The binder covered a mostly helical surface of a putative type 3 HAD superfamily hydrolase-like protein from Vibrio. This surface offered a positively charged patch of arginines, an acidic loop, and aromatic and aliphatic side chains for nonpolar contact.

Target sequence: MIVNGNTIKAIVTDLDGTLLDPEGNITEYTSCILTRLYVSGIEIVLATGRHPRDVVNLVKPLDFAPTIIGCNGALETQANELIYAQNITFPPYTYRQLMRFLAGPSTHVSVFDVNGWHVSEVNDMVSSYSSKSRFPYFLHQYNHLLTLRANKLLVWSANDIHKIESHLKTLFDNECEVAMASDNTIEISPKYVTKATAAERHLSLKGIDLNKETIAFGDGMNDEHILKTAAMGVVMQNAMPELPRRLPNPLFTHSNANDGVAKFLIKFFNLSLNGSYA

Starting minibinder, 65 residues: MKKLEKLKESFRDKRKEFFDEVDEVIEELGGNDEELEKLAREVQEIFAEVMLEFNKLIKEEEENE

Predicted complex (target, then binder):
Amino acid sequence: MIVNGNTIKAIVTDLDGTLLDPEGNITEYTSCILTRLYVSGIEIVLATGRHPRDVVNLVKPLDFAPTIIGCNGALETQANELIYAQNITFPPYTYRQLMRFLAGPSTHVSVFDVNGWHVSEVNDMVSSYSSKSRFPYFLHQYNHLLTLRANKLLVWSANDIHKIESHLKTLFDNECEVAMASDNTIEISPKYVTKATAAERHLSLKGIDLNKETIAFGDGMNDEHILKTAAMGVVMQNAMPELPRRLPNPLFTHSNANDGVAKFLIKFFNLSLNGSYA
Amino acid sequence: MKKLEKLKESFRDKRKEFFDEVDEVIEELGGNDEELEKLAREVQEIFAEVMLEFNKLIKEEEENE
Repeated sequence: MIVNGNTIKAIVTDLDGTLLDPEGNITEYTSCILTRLYVSGIEIVLATGRHPRDVVNLVKPLDFAPTIIGCNGALETQANELIYAQNITFPPYTYRQLMRFLAGPSTHVSVFDVNGWHVSEVNDMVSSYSSKSRFPYFLHQYNHLLTLRANKLLVWSANDIHKIESHLKTLFDNECEVAMASDNTIEISPKYVTKATAAERHLSLKGIDLNKETIAFGDGMNDEHILKTAAMGVVMQNAMPELPRRLPNPLFTHSNANDGVAKFLIKFFNLSLNGSYA
Repeated sequence: MKKLEKLKESFRDKRKEFFDEVDEVIEELGGNDEELEKLAREVQEIFAEVMLEFNKLIKEEEENE
């Protein structure tokens, strides 16, 4: 299918709030459509804040291994292989200072590296996420966390998260990426690590122009850049209201609860549903 | 204008120099000094507050131009 004189060759999609339904699954309907596009030669890229090891079970319904850009761009792999094509970590100085700052008594820190999810304490947030996601954590002594080659940090605080965010952005201005992930959590990534920069690098290596040959889907403010730069930036109905206002030419689809990604792709590629899932 | 931004940048550079020295001292003390780590974290908070004041001053000057 052609957009502005160019053939679409890739799809880049977020997971939570976008490709995943509210139950956290890829529906059979969506799986069928993505598989048909993959078999036809379309590059399928998942761009997520989740660790690639957290994603592996979620993508099992797909009959192919998509590219996973995890930890907001710090890790890249194929879904059925945990051999990392990209592994970006914090510089040692920056990591040391981040961990020192975050060692305060009201703060929980999760460290993510190539092996997964590491903590030195288990609180209700750790237990709840581990149970719901079936993504295991490793429990270590605190000093062991300091030895890791971290790709991402997740910070939790019940009462101080906004002060922590303000201090992090000020102290580490130009050293790392700091963003709110929820009302009481912050994600921290290495400098210049974003879904957009990782997707562009991956697609370029495959000879695909993100700006001319890609459809991107998203729902959150962390998707703004990829939606701006893709040939077609598609906003989910359930997206944050501010998101489409920041885009020069937004396209829209149904919510993640109503297979919005798949419905847009069927319409755009003019797909027949005469297969197993019709 | 740019002079306040350059002073802020210089302050950030001196922060790095300071914590490099702190980390060297901690390493010489065996790599695990809880009291010096606590002091270092307190100093980080002070640097953060000073950086916030730089940001306020820079923003105020931009708005008054």

All structures and binding changes described here were computed by a model, not measured.

The binder's first helix reached the target's Y93, Q97, R100 and L171, along with the acidic D173 and E175. Its second helix ran from the target's R96, R100 and F101 to H167, T170 and L171. Throughout, positions up to 65 belong to the binder and higher numbers to the target. Each variant was built on, and compared with, the best design so far.

## Variant 1

Changing D to Q at position 23, E to K at position 49 and N to F at position 55 left predicted affinity about the same. Q23 exchanged a salt bridge with R100 and a hydrogen bond to Q97 for hydrogen bonds to R96 and R100. Position 49 lost its hydrogen bond to H167, F55 settled against T170, and the binder shifted. Gains and losses may have cancelled, and the starting design was retained.

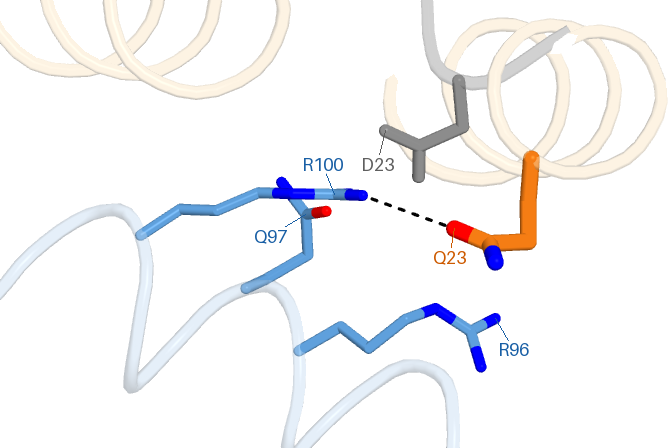
D to Q at position 23, with the old side chain gray, the new one orange, and target R96, Q97 and R100 blue. These views use one predicted model apiece and draw its polar contacts as dashes; the discussion ignores those that don't recur across predictions.

## Variant 2

With R to Q at position 12, K to W at position 16, A to V at position 40 and A to S at position 48, the modelled interface deteriorated sharply. The binder could not be placed reliably. Possible causes included removing the charge that paired with D173 and putting a polar serine beside L171.

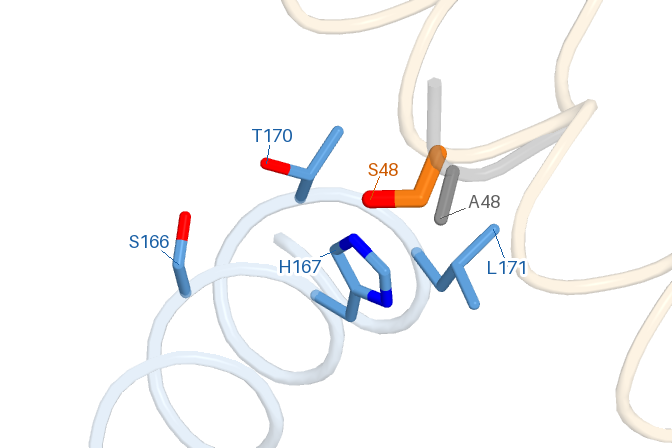
A to S at position 48, near target H167, T170 and L171.

## Variant 3

The edits D to S at position 23 and R to V at position 41 were expected to reduce affinity greatly. No dependable complex emerged. D23 had paired with R100 while R41 lay along R100, F101 and A103, and the shorter replacements may have failed to reach these partners.

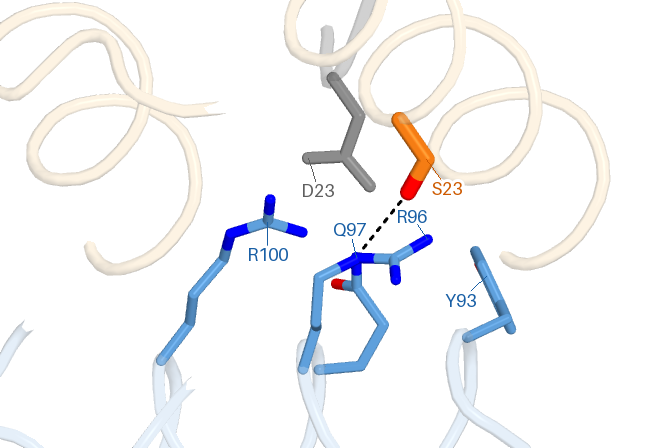
D to S at position 23, with target R96, Q97 and R100.

## Variant 4

After K to E at position 16 and L to Y at position 52, the modelled interface deteriorated. E16 still rested against Y93, but Y52 only grazed T170, where leucine had fitted closely. Nearby, M51 lost T170 and A48 lost H167, suggesting that the bulky ring disturbed this end of the second helix.

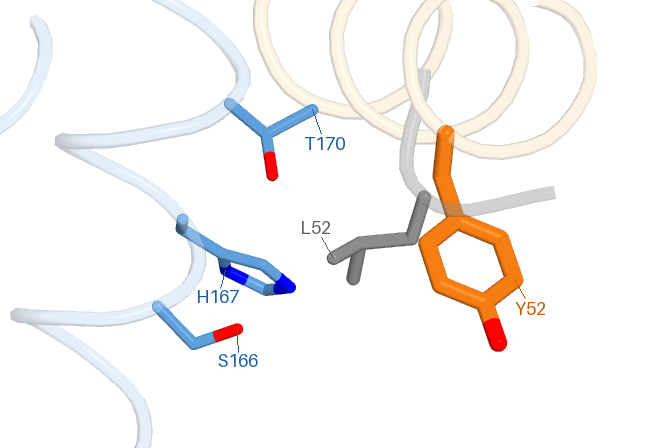
L to Y at position 52, beside target S166, H167 and T170.

## Variant 5

Combining D to W at position 20, E to D at position 37, A to D at position 40 and L to N at position 52 was expected to reduce affinity severely. The binding arrangement became uncertain. Shortening E37 may have strained its salt bridges with R96 and R100, while polar groups replaced the nonpolar side chains that had met R100 and T170.

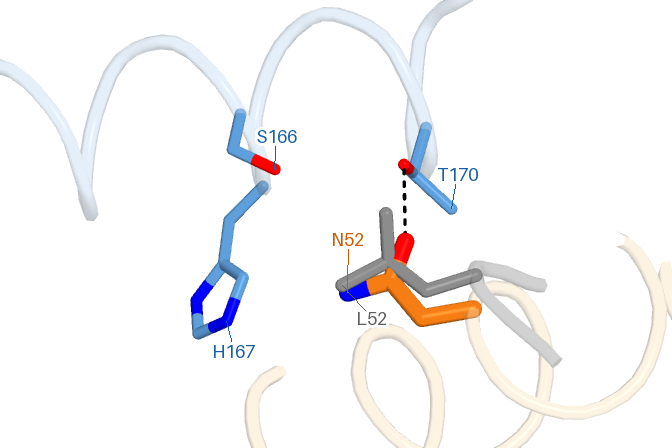
L to N at position 52, with target S166, H167 and T170.

## Variant 6

This variant carried R to Y at position 12, R to F at position 15, F to Y at position 19 and F to K at position 47, and its modelled interface deteriorated badly. The model found no convincing placement. Aromatic rings could not reproduce the arginines' salt bridges with D173 and E175, which plausibly contributed.

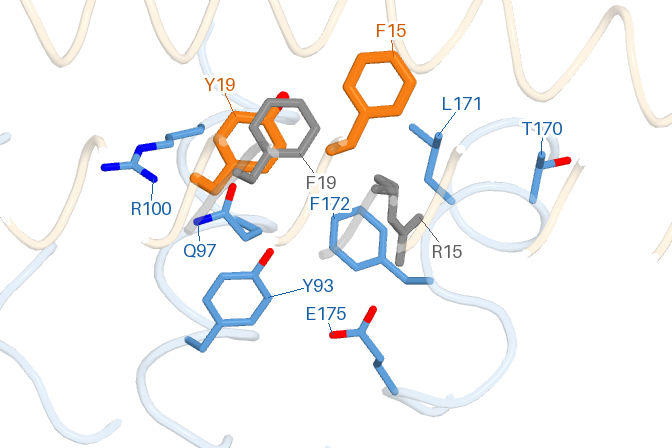
F to Y at position 19 and R to F at position 15, among target Y93, Q97, L171 and E175.

## Variant 7

Together, K to Y at position 8, K to I at position 16, R to E at position 41 and Q to E at position 44 were expected to reduce affinity drastically. The new contacts could not be established. Q44 had hydrogen-bonded to the backbone of Q97 and F101, and glutamate, which lacks the amide's donor group, probably suited that spot poorly. The charge pairing position 8 with D173 was also removed.

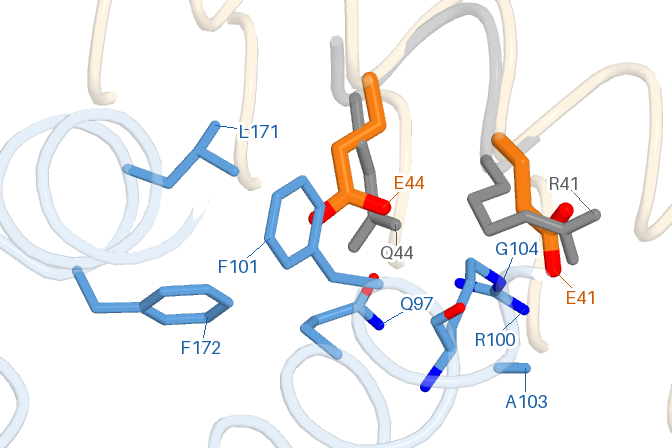
Q to E at position 44 and R to E at position 41, overlaid on the earlier design's pose near target Q97, R100 and F101.

## Variant 8

With R to K at position 15 and K to R at position 16, the modelled interface improved. K15 kept the salt bridge with E175 and the hydrogen bond to the backbone of L171, though it no longer nestled against that residue. R16 lay against Y93 as lysine had. These contacts did not explain the gain. Both edits were carried forward.

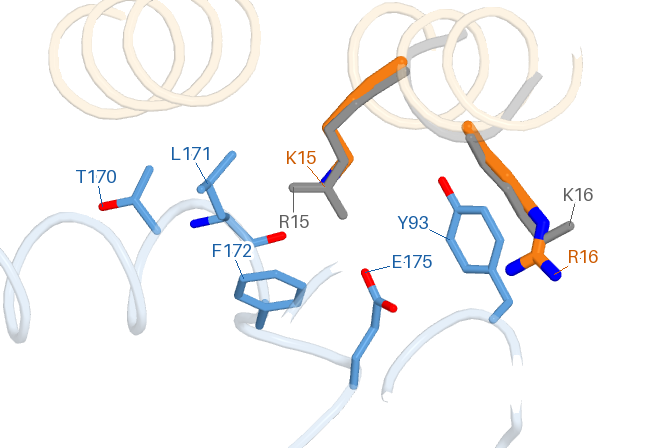
R to K at position 15 and K to R at position 16, with target Y93, L171 and E175.

## Variant 9

The edits I to E at position 26, A to L at position 48, E to A at position 49 and M to L at position 51 were expected to enhance affinity. Where isoleucine had merely brushed R100, E26 formed a salt bridge with R96. L48 reached T170 as well as H167 and L171, and position 51 moved from T170 to L171.

Better charge pairing and nonpolar coverage apparently outweighed the losses, which included E49's hydrogen bond to H167 and R12's salt bridge with D173. All four edits joined the best design so far.

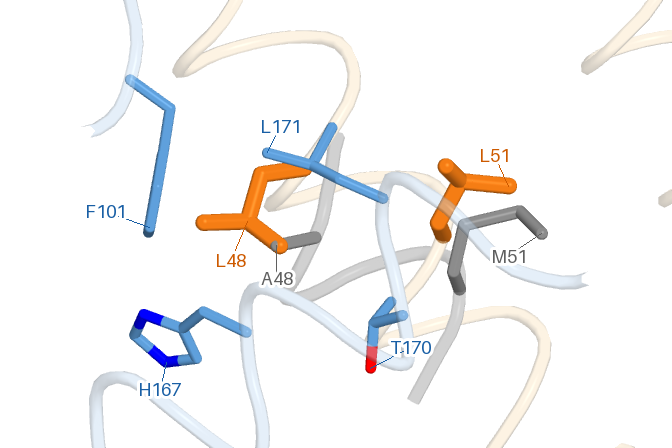
A to L at position 48 and M to L at position 51, beside target H167, T170 and L171.

## Variant 10

Following R to N at position 12, N to D at position 32, A to Y at position 40 and L to G at position 48, the modelled interface deteriorated steeply. The binder had no trustworthy position. Tyrosine may have crowded R100 where alanine had fitted, while glycine removed the side chain covering L171 and tends to destabilize helices.

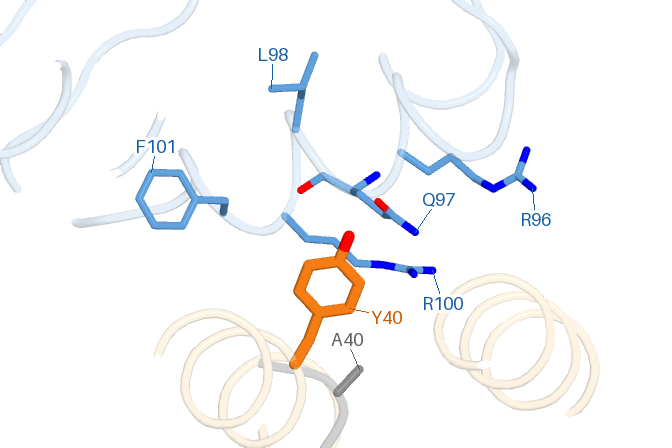
A to Y at position 40, near target R96, Q97 and R100.

## Variant 11

Changing R to H at position 12, F to Y at position 19, Q to H at position 44 and L to A at position 48 was expected to reduce affinity greatly. The histidines lost the backbone hydrogen bonds that R12 had made to T170 and L171, and Q44 to Q97 and F101. Y19 left Y93 for R100, and A48 fell short of T170. New salt bridges elsewhere evidently did not compensate.

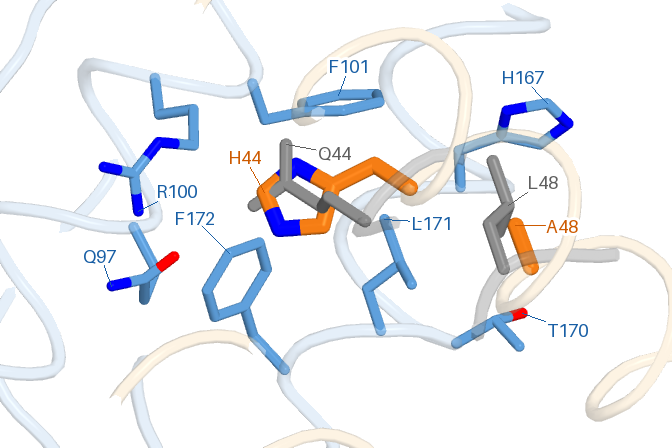
Q to H at position 44 and L to A at position 48, with target F101, H167, T170 and L171.

## Variant 12

Here the edits were R to A at position 12, R to V at position 16, F to Q at position 19 and L to Y at position 52, and the modelled interface deteriorated severely. No reliable binding mode was found. Smaller side chains on the first helix may have loosened its hold on Y93, Q97 and the backbone around L171.

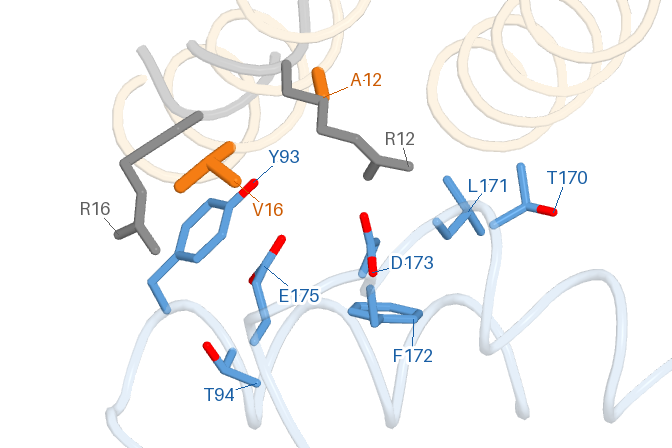
R to A at position 12 and R to V at position 16, overlaid on the earlier design's pose near target Y93, L171 and D173.

## Variant 13

Pairing K to R at position 15 with L to M at position 52 was expected to reduce affinity sharply. R15 kept the bonds to L171 and E175, and M52 still met T170. Q44 lost its contact with R100 and its hydrogen bond to the backbone of F101, but the contacts hardly accounted for so large a drop.

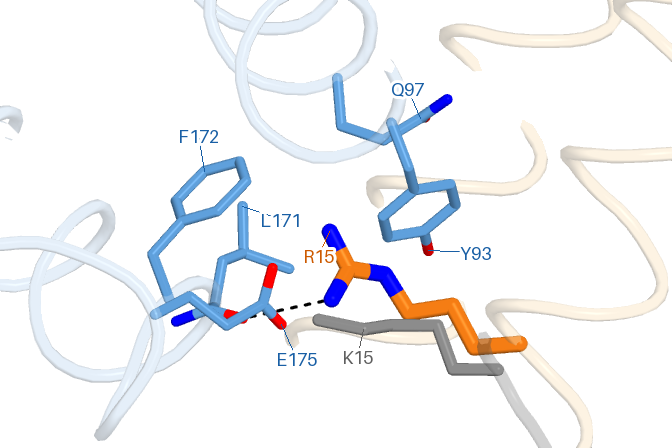
K to R at position 15, near target Y93, L171 and E175.

## Variant 14

After D to E at position 20, N to F at position 32 and D to N at position 33, the modelled interface improved. The longer E20 rested against Y93, which aspartate had only skimmed. In the binder's loop, F32 extended the contact with N143 to Y142 and L146, plausibly burying more nonpolar surface. Position 33 still made no lasting contact. All three edits were kept.

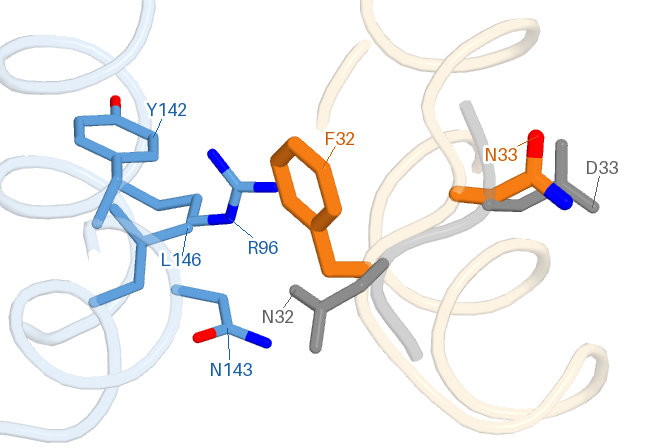
N to F at position 32 and D to N at position 33, with target Y142, N143 and L146.

## Variant 15

The combination of R to K at position 12, Q to M at position 44, E to F at position 45 and E to T at position 53 was expected to enhance affinity. K12 traded backbone hydrogen bonds for a salt bridge with D173. M44 gave up glutamine's hydrogen bonds but nestled among Q97, R100, F101 and L171. Position 45, previously unengaged, now met F101, while position 53 stayed free. Nonpolar contact around F101 may have repaid the lost bonds, and all four edits were kept.

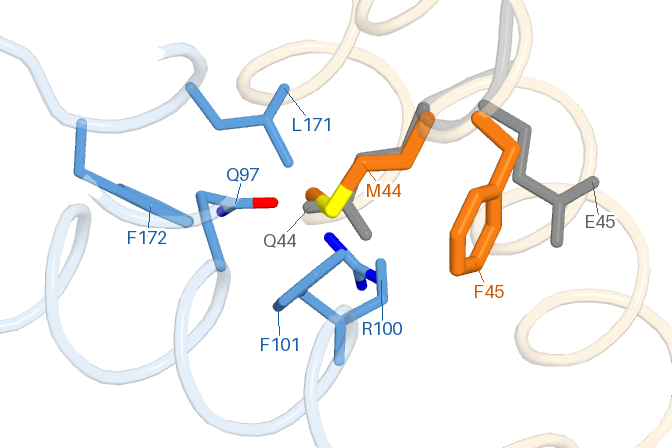
Q to M at position 44 and E to F at position 45, among target Q97, R100, F101 and L171.

## The resulting design

Variant 15 was the overall best, and it also carried the edits of variants 8, 9 and 14. Its interface was predicted with confidence, and its expected affinity was far above that of the starting design.

Final sequence: MKKLEKLKESFKDKKREFFEEVDEVEEELGGFNEELEKLAREVMFIFLAVLLTFNKLIKEEEENE

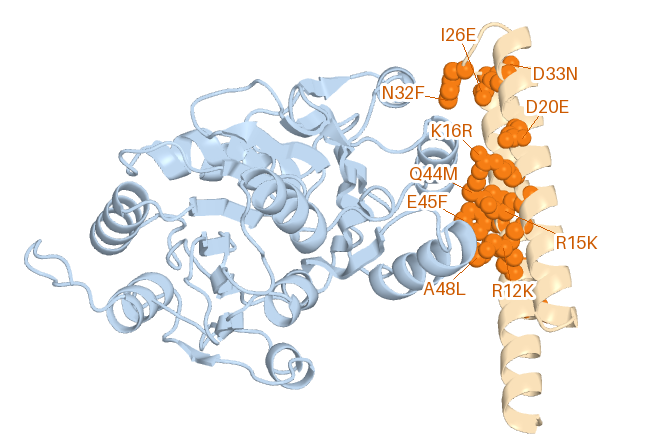
The whole final complex, with the target pale blue, the binder pale orange, and side chains that differ from the start as orange spheres.

## What the predictions favored

Edits always came in groups, so preferences at single positions remain inferences. The predictions favored matching charges at both ends of the site: lysines at binder positions 12 and 15 facing D173 and E175, and acidic side chains at 23, 26 and 37 facing R96 and R100.

Between these, they favored close, largely nonpolar contact. Binder R16, F19 and E20 surrounded Y93, while M44 and F45 covered F101, and leucines at 48, 51 and 52 lined the patch of H167, T170 and L171. A small alanine at 40 and a long arginine at 41 fitted against R100, and phenylalanine at 32 extended the interface to Y142 and L146.

The predictions disfavored variants that removed positive charge at 12, 15, 16 or 41, enlarged A40, shrank L48, put glutamate or histidine at 44, or replaced F19 or L52.